The target is an Hpt domain-containing protein from Hyphomicrobiales.

Target sequence: MDESKFAERIARIRARFAAKLADKIQQTDAALPHMAGDGSDAVEAVATAYRQFHDVCGIGATVGFEATGRLARNLDAILVGPFRDHRGLAADELVKLKEALESLRIGARTEMQSKDSNRELAN

Starting nanobody, numbered sequentially rather than by an antibody scheme: QVQLQESGGGLVQAGGSLRLSCKASGILLSRADTTWYRQAPGKERELVALIFSEGKTVTVDSVKGRFTISRDNVQNTVYLEMNNLKPEDTAVYYCNAEDKKTGVDYWGQGTQVTVSS

The predicted pose of the binder on its target:
């Protein structure tokens, strides 16, 4: 196995994951005001967020962003019930999701910066 | 330096009204999500109402129809209008603002609301 080709592929996968995660976080943050209640818009916003972060839970650890994957599980845990019940969020669920989303934003940024710093320290 | 100052609390008879204010400095509440919480003696802090930076509001069922959250962007102040107050609304009310840019939460010192029978 060519180690340089493997390393290059891993770096590309990580960069794509990081960029897509930032978009998912921003999209979900923008959708938060519309996720409460019983309307069809709220149900769809919940379903979209659930599917997005359920994927992050599965992929994060695989690409070496294990803390990010763990933080995404907190969103998944909040969203799975409303998703399965085809409903929007209750007020307390919405606030918990908002907190979990911000923790994910901060934690993902920290983990990705730590990976960059480890590369720099190899000098 | 960010500061949140709650005011407007006090003693009121059941059925009465109060308006709480959360005035901010060092942060624009139009760029924050602002939440009112309350904490009664011996109980956990609980959500009351939230106003998002873009203006959408969410209110818990136990106070829906009686409490209204609103924001004045010129005065940089978030309000909680409390009507038809009940003894079970007695608590210290806290304002929380989350800066959308940084994700940092800021808390006020709280204002006491006491509703007598």
């Amino acid at each position: 196995m060519d180690e340089s080709k493997f390393a290059e592929r891993i770096a590309r996968i990580r960069a794509r994951f990081a960029a897509k995660l930032a978009d998912k976080i921003q999209q979900t943050d923008a959708a938060l005001p519309h996720m409460a209640g019983d309307g069809s818009d709220a149900v769809e916003a919940v379903a979209t967020a659930y599917r997005q972060f359920h994927d992050v839970c599965g992929i994060g650890a695989t690409v070496g962003f294990e803390a990010t994957g763990r933080l995404a599980r907190n969103l998944d845990a909040i969203l799975v019930g409303p998703f399965r019940d085809h409903r929007g969020l209750a007020a307390d669920e919405l606030v918990k999701l908002k907190e979990a989303l911000e923790s994910l934003r901060i934690g993902a940024r920290t983990e990705m910066q730590s990976k960059d710093s480890n590369r720099e320290l190899a000098n | 330096q960010v500061q949140l100052q709650e005011s407007g609390g006090g003693l009121v008879q059941a059925g009465g009204s109060l308006r709480l204010s959360c005035k901010a400095s060092g942060i624009l509440l139009s760029r924050a999500d602002t939440t009112w919480y309350r904490q009664a003696p011996g109980k956990e802090r609980e959500l009351v109402a939230l106003i998002f930076s873009e203006g959408k509001t969410v209110t818990v069922d136990s106070v829906k129809g009686r409490f209204t959250i609103s924001r004045d962007n010129v005065q940089n102040t978030v309000y909680l209008e409390m009507n038809n107050l009940k003894p079970e609304d007695t608590a210290v009310y806290y304002c929380n603002a989350e800066d959308k840019k940084t994700g940092v939460d800021y808390w006020g010192q709280g204002t006491q609301v006491t509703v007598s029978s």

All structures and outcomes below are computed predictions, and none has been checked by experiment.

## Mutant 1: L29F

Replacing the nanobody's Leu29 with phenylalanine lowers predicted affinity relative to the starting design. Leu29 sits in CDR1 and has no stable contact with the target, and the mutant cannot be placed on the target with confidence. No lost contact explains this, though a bulkier ring might disturb the shape of the loop.

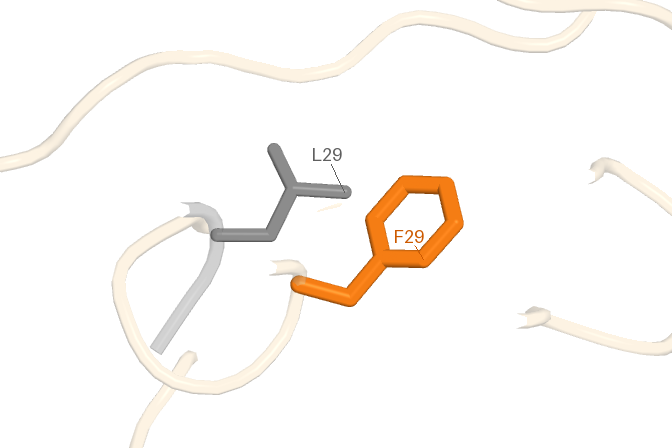
The L29F site, with no target residue near enough to draw; in the close-ups the old side chain is gray, the new one orange and target residues blue. Here and below, any dashes link polar atoms that lie close in one sampled model; the text follows the consensus of the predictions, so the two can differ.

## Mutant 2: D33Y

D33Y, also in CDR1, is disfavored by the calculation. The nanobody's Asp33 forms a salt bridge with Lys98 of the target, whereas the tyrosine version has no reliable binding pose. Tyrosine is uncharged and much larger, so the likely cost is the lost charge pairing, perhaps with some crowding.

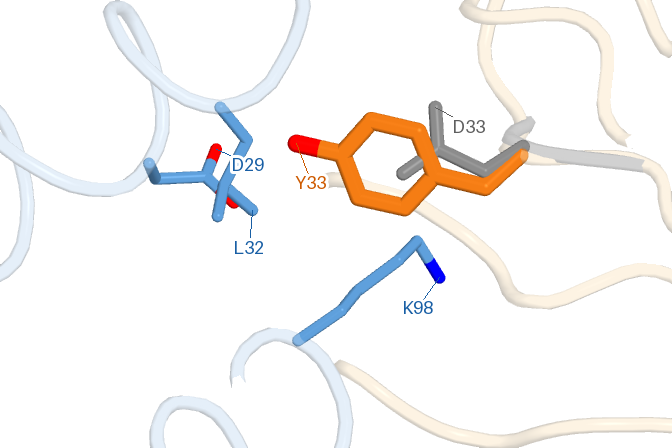
D33Y overlaid on the earlier design's pose, with target Asp29, Leu32 and Lys98.

## Mutant 3: E54M/K56Y

The CDR2 pair E54M/K56Y makes a poorer predicted binder. Both original residues lie against the target's Pro33, and Lys56 also donates a hydrogen bond to that proline's backbone. With methionine and tyrosine in their place, the position of the nanobody becomes uncertain. The new side chains may fit poorly around the proline, but either substitution could be responsible.

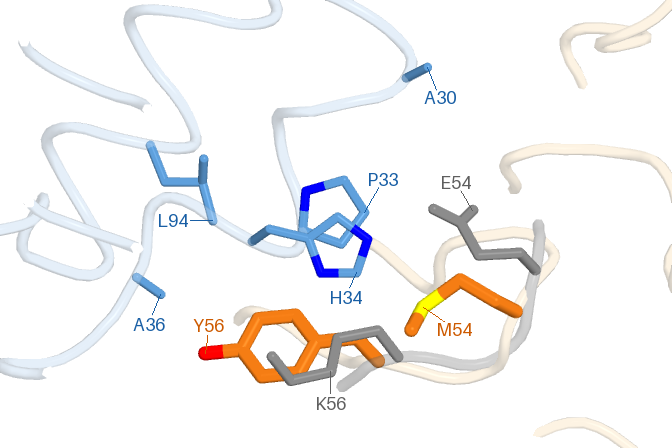
E54M/K56Y near target Ala30, Pro33, His34, Ala36 and Leu94.

## Mutant 4: K56I/E98Y

With K56I/E98Y, predicted affinity stays about level, and the starting sequence remains the best design so far. In CDR2, Ile56 still touches target Pro33 but cannot make lysine's hydrogen bond.

In CDR3, the nanobody's Glu98 has mixed surroundings: it forms a salt bridge with target Lys98 but also sits close to the like charge of target Glu102. Tyr98 gives up the salt bridge and instead rests against Glu102 and hydrogen-bonds to it. The nanobody's Tyr37 also gains a hydrogen bond to target Glu99. These gains and losses may roughly cancel.

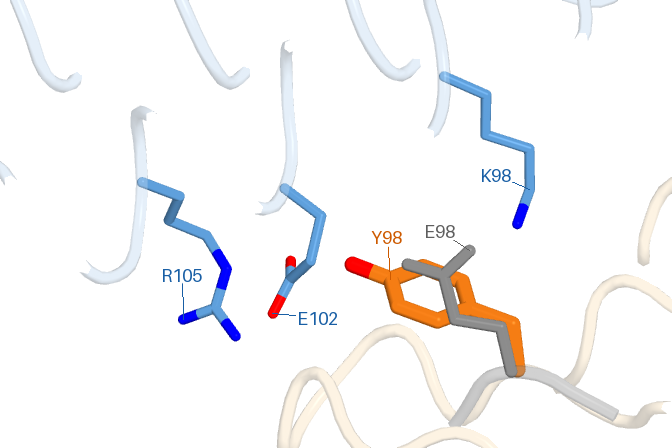
E98Y with target Lys98, Glu102 and Arg105.

## Mutant 5: V58L

Predicted affinity falls with V58L. Val58 in CDR2 nestles against Ala91 and Leu94, on one of the target's helices, and the leucine mutant yields no dependable complex. Both side chains are hydrophobic, so shape is the more plausible explanation. Leucine reaches farther and branches later, which may not suit a spot that valine already fills.

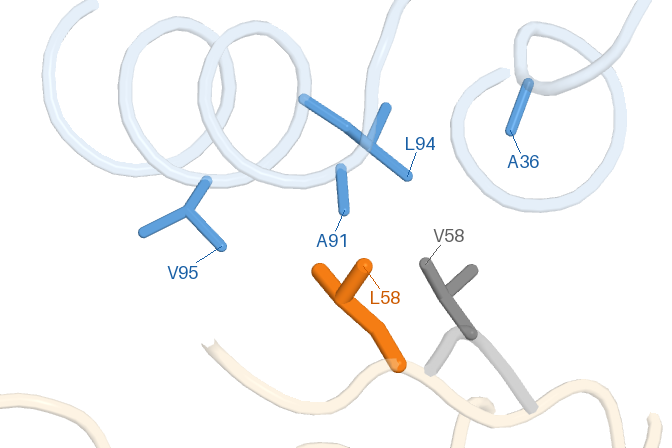
V58L beside target Ala36, Ala91, Leu94 and Val95.

## Mutant 6: T59N

The calculation disfavors T59N. Thr59, at the end of CDR2, only grazes the target's Ala91, yet with asparagine there the binding arrangement is unresolved. So slight a contact hardly explains the result. Threonine's branched side chain suits beta strands, and it may help support the neighboring Val58.

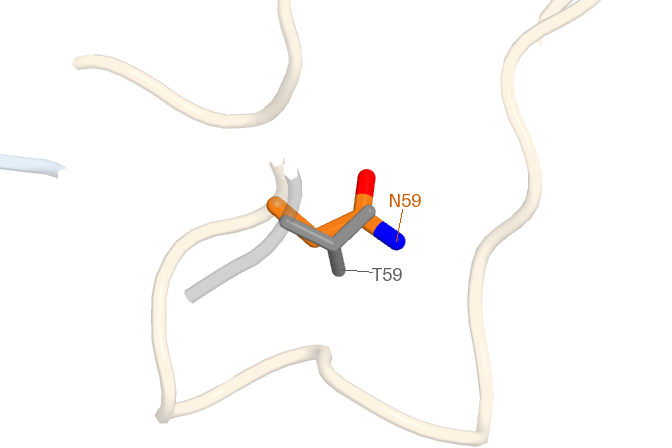
The T59N site, with no target residue close enough to show.

## Mutant 7: L50S/E54P

L50S/E54P is a poorer predicted binder than the starting design. Leu50 in CDR2 brushes target Val95 and Lys98, while Glu54 contacts target Pro33. The double mutant has no trustworthy pose. Serine removes hydrophobic bulk near the target helix and proline restricts the loop backbone, so either could be costly, and this mutant cannot separate them.

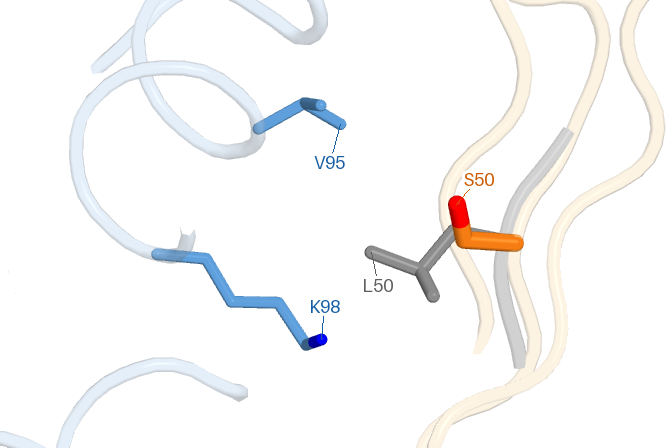
L50S overlaid on the earlier design's pose, with target Val95 and Lys98.

## Mutant 8: E54V

E54V alone raises predicted affinity sharply, and this mutant becomes the best design so far. Val54 lies against target Pro33, just as Glu54 does, so the partner is unchanged and the difference seems to be chemical. A proline ring offers a nonpolar surface and nothing to compensate a carboxylate, while valine can cover it without hiding a charge.

The methionine and proline tried here earlier are also nonpolar, but each comes with a second substitution. Their poorer results could reflect those partners or a real preference for valine's compact, branched shape.

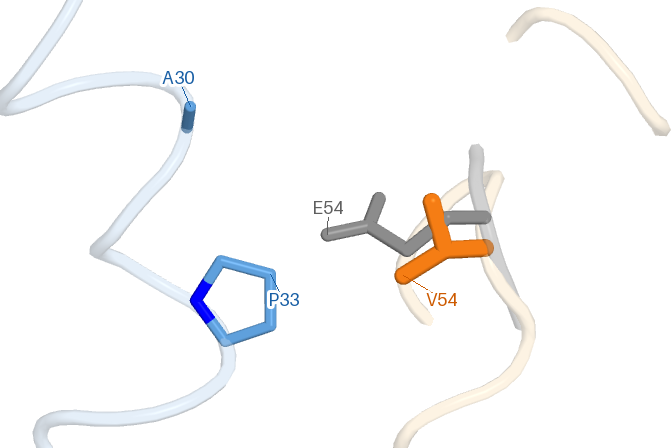
E54V next to target Ala30 and Pro33.

## Mutant 9: F52L/G103R

Adding F52L/G103R to the E54V design causes a steep fall in predicted affinity. Phe52 in CDR2 spans target Leu32, Pro33 and Leu94, a hydrophobic patch formed by two helices. Gly103 in CDR3 makes only glancing contact with target Glu102. The mutant cannot be positioned reliably, so there is no evidence that arginine pairs with that glutamate. Leucine may cover the patch less well than an aromatic ring, and replacing glycine may strain CDR3, but their separate effects are unknown.

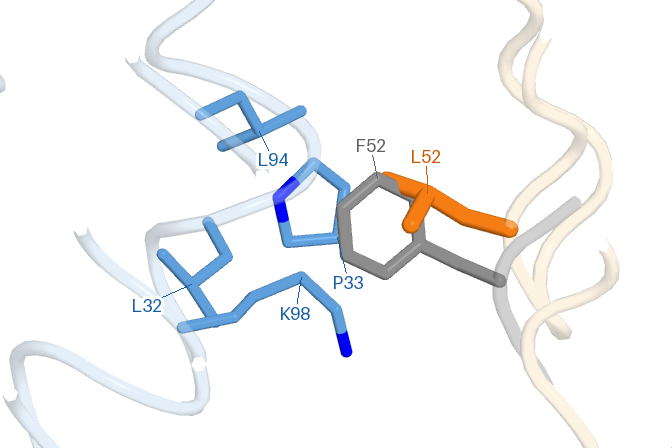
F52L among target Leu32, Pro33, Leu94 and Lys98.

## Mutant 10: L50D

L50D is strongly disfavored by the calculation. In the best design so far, the nanobody's Leu50 only lightly touches target Val95, and the aspartate mutant has no well-defined pose. Target Lys98 is nearby, but that evidently does not make an acid welcome. Together with the earlier serine-containing mutant, this suggests that position 50 needs hydrophobic bulk, perhaps to support the surrounding nanobody side chains as much as to touch the target.

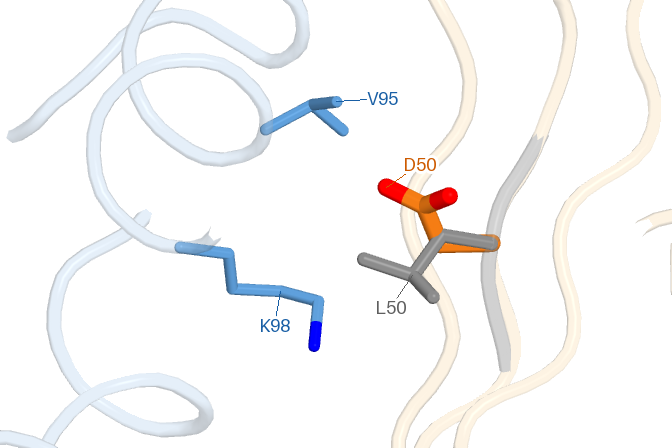
L50D overlaid on the earlier design's pose, with target Val95 and Lys98.

## Mutant 11: E98Q/K101R

The CDR3 pair E98Q/K101R gives a better predicted binder, and both substitutions join E54V in the best design so far. Gln98 replaces the salt bridge to target Lys98 with a hydrogen bond and no longer puts a negative charge near target Glu102. Position 101 has no lasting target contact as either lysine or arginine. Elsewhere, an unfavorable close approach between the nanobody's Lys100 and target Lys98 disappears.

A neutral amide plausibly suits a position between opposite charges. Tyrosine also removes the charge in mutant 4, without a net gain, but it loses the bond to Lys98 and comes with K56I. Since E98Q is not tested alone, the credit belongs to the pair.

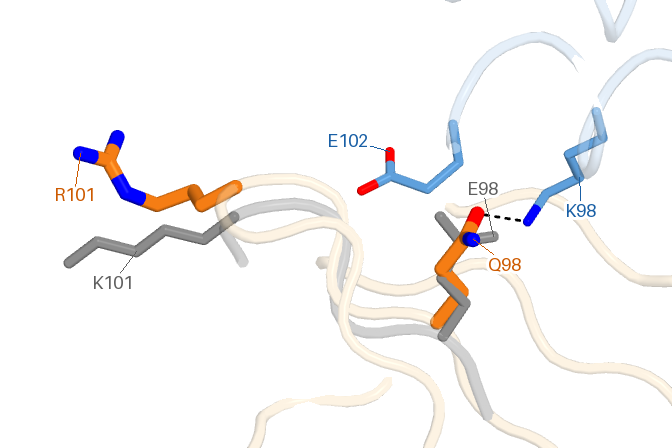
E98Q/K101R with target Lys98 and Glu102.

## Mutant 12: R31K

R31K leaves predicted affinity essentially unchanged and is not kept. Neither arginine nor lysine at this CDR1 position engages the target consistently. The swap preserves a long, positively charged side chain, so the neutral result is unsurprising.

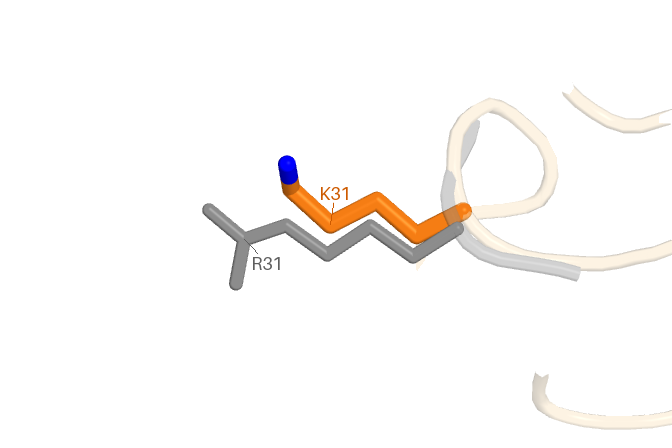
The R31K site, with no target residue in drawing range.

## Mutant 13: F52E/Q98D

F52E/Q98D is a far poorer predicted binder. It removes the Phe52 ring from target Leu32, Pro33 and Leu94, along with the Gln98 hydrogen bond to target Lys98, and no credible complex emerges. Glutamate would place a charge on a hydrophobic patch, while aspartate would bring negative charge back toward target Glu102 on a shorter side chain. Both changes could hurt. Each mutant that replaces Phe52 fares very badly, although each carries another substitution too.

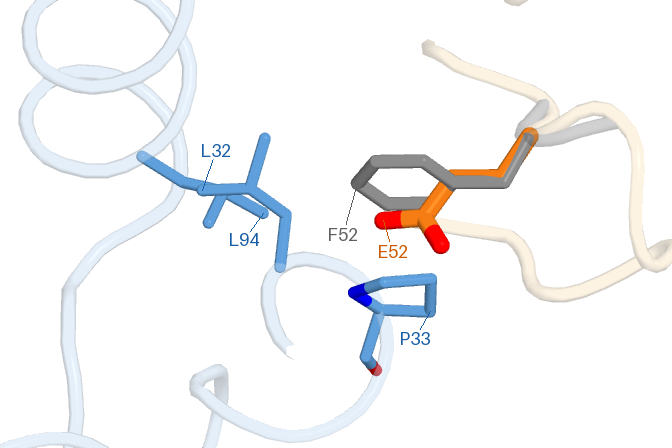
F52E overlaid on the earlier design's pose, with target Leu32, Pro33 and Leu94.

## Mutant 14: T57A/D105S

Predicted affinity rises with T57A/D105S, and both substitutions are carried into the best design so far. Neither position 57 in CDR2 nor position 105 in CDR3 holds a contact with the target, before or after. The differences appear elsewhere: the nanobody's framework Leu47 now reaches target Asp92, and Lys56 loses its hydrogen bond to the backbone of target Pro33. This may reflect a small shift in how the nanobody sits, but the contacts do not clearly explain the gain or show which substitution drives it.

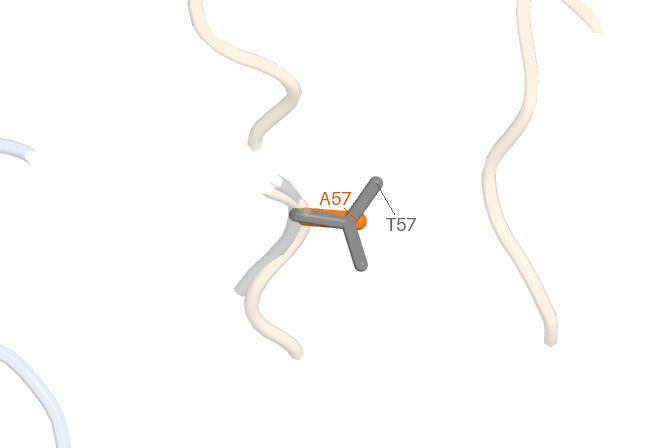
The T57A site, with no target residue near enough to include.

## Mutant 15: K100R

The calculation is indifferent to K100R, so the best design so far keeps its lysine. Either side chain at this CDR3 position forms a salt bridge with target Asp29. The nanobody's Phe52 also picks up a contact with target Lys98, without an evident benefit. The positive charge seems to matter more than which residue supplies it, though no neutral replacement is tested.

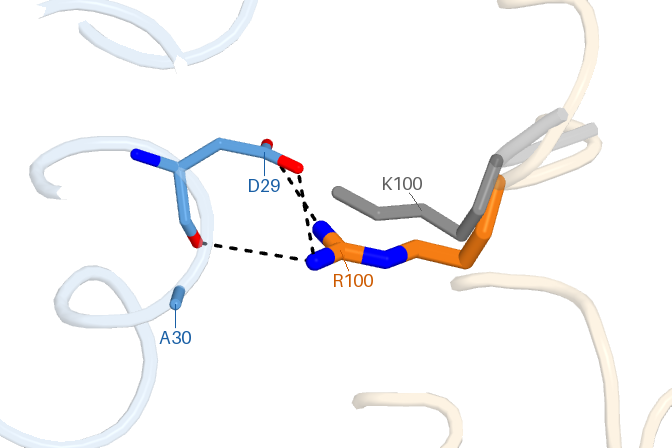
K100R beside target Asp29 and Ala30.

## Mutant 16: K56I

On its own, K56I lowers predicted affinity and is not adopted. Ile56 touches target Pro33 as Lys56 does, but the contact between the nanobody's Leu47 and target Asp92 is lost. The Lys56 hydrogen bond is already absent from the best design so far, so it cannot account for the drop. The branched side chain may instead shift the fit slightly. The level result in mutant 4 could reflect compensation by E98Y or the different background sequence.

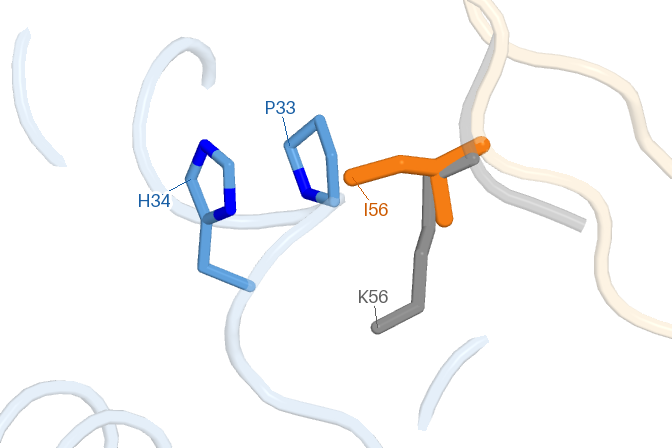
K56I next to target Pro33 and His34.

## What the predictions favor

The best design overall is mutant 14, carrying E54V/T57A/E98Q/K101R/D105S. It is a far better predicted binder than the starting nanobody, and its interface is modelled with confidence.

Final sequence: QVQLQESGGGLVQAGGSLRLSCKASGILLSRADTTWYRQAPGKERELVALIFSVGKAVTVDSVKGRFTISRDNVQNTVYLEMNNLKPEDTAVYYCNAQDKRTGVSYWGQGTQVTVSS

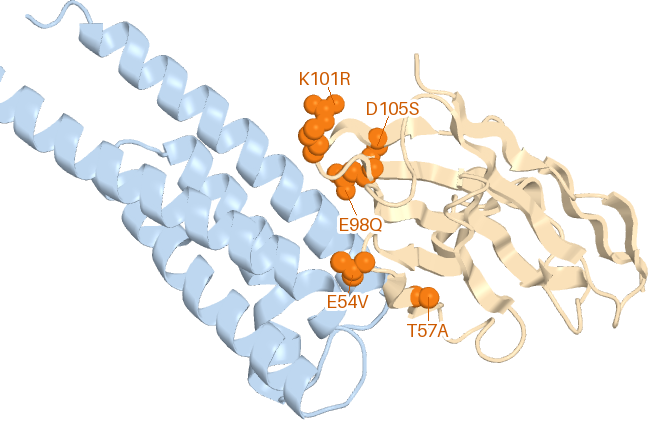
The final complex, with the target pale blue, the nanobody pale orange and the side chains that differ from the start shown as orange spheres.

The predictions favor a closely fitted, largely nonpolar CDR2 surface. The nanobody's aromatic Phe52 covers target Leu32, Pro33 and Leu94, and Val54 and Lys56 both meet Pro33. Valine in place of glutamate at position 54 is the only gain traced to a single substitution. Along the target's other contacted helix, the compact Val58 fits against Ala91 and Leu94, while framework Leu47 lies over Ala91, Asp92 and Val95.

Beside that patch, the favored side chains match the target's charges. An acid at nanobody position 33 pairs with target Lys98, and either lysine or arginine at position 100 pairs with target Asp29. At position 98, between target Lys98 and Glu102, the best design uses a neutral glutamine. The nanobody's Thr102 adds a backbone hydrogen bond with target Arg105.

The calculations argue against acids at the nanobody's hydrophobic positions 50 and 54 and, with less direct evidence, against replacing Phe52. They also disfavor tyrosine at 33, leucine at 58 and isoleucine alone at 56, so extra hydrophobicity is not enough without the right fit. Residues with little or no target contact also need care, since changing Leu29, Leu50 or Thr59 lowers predicted affinity.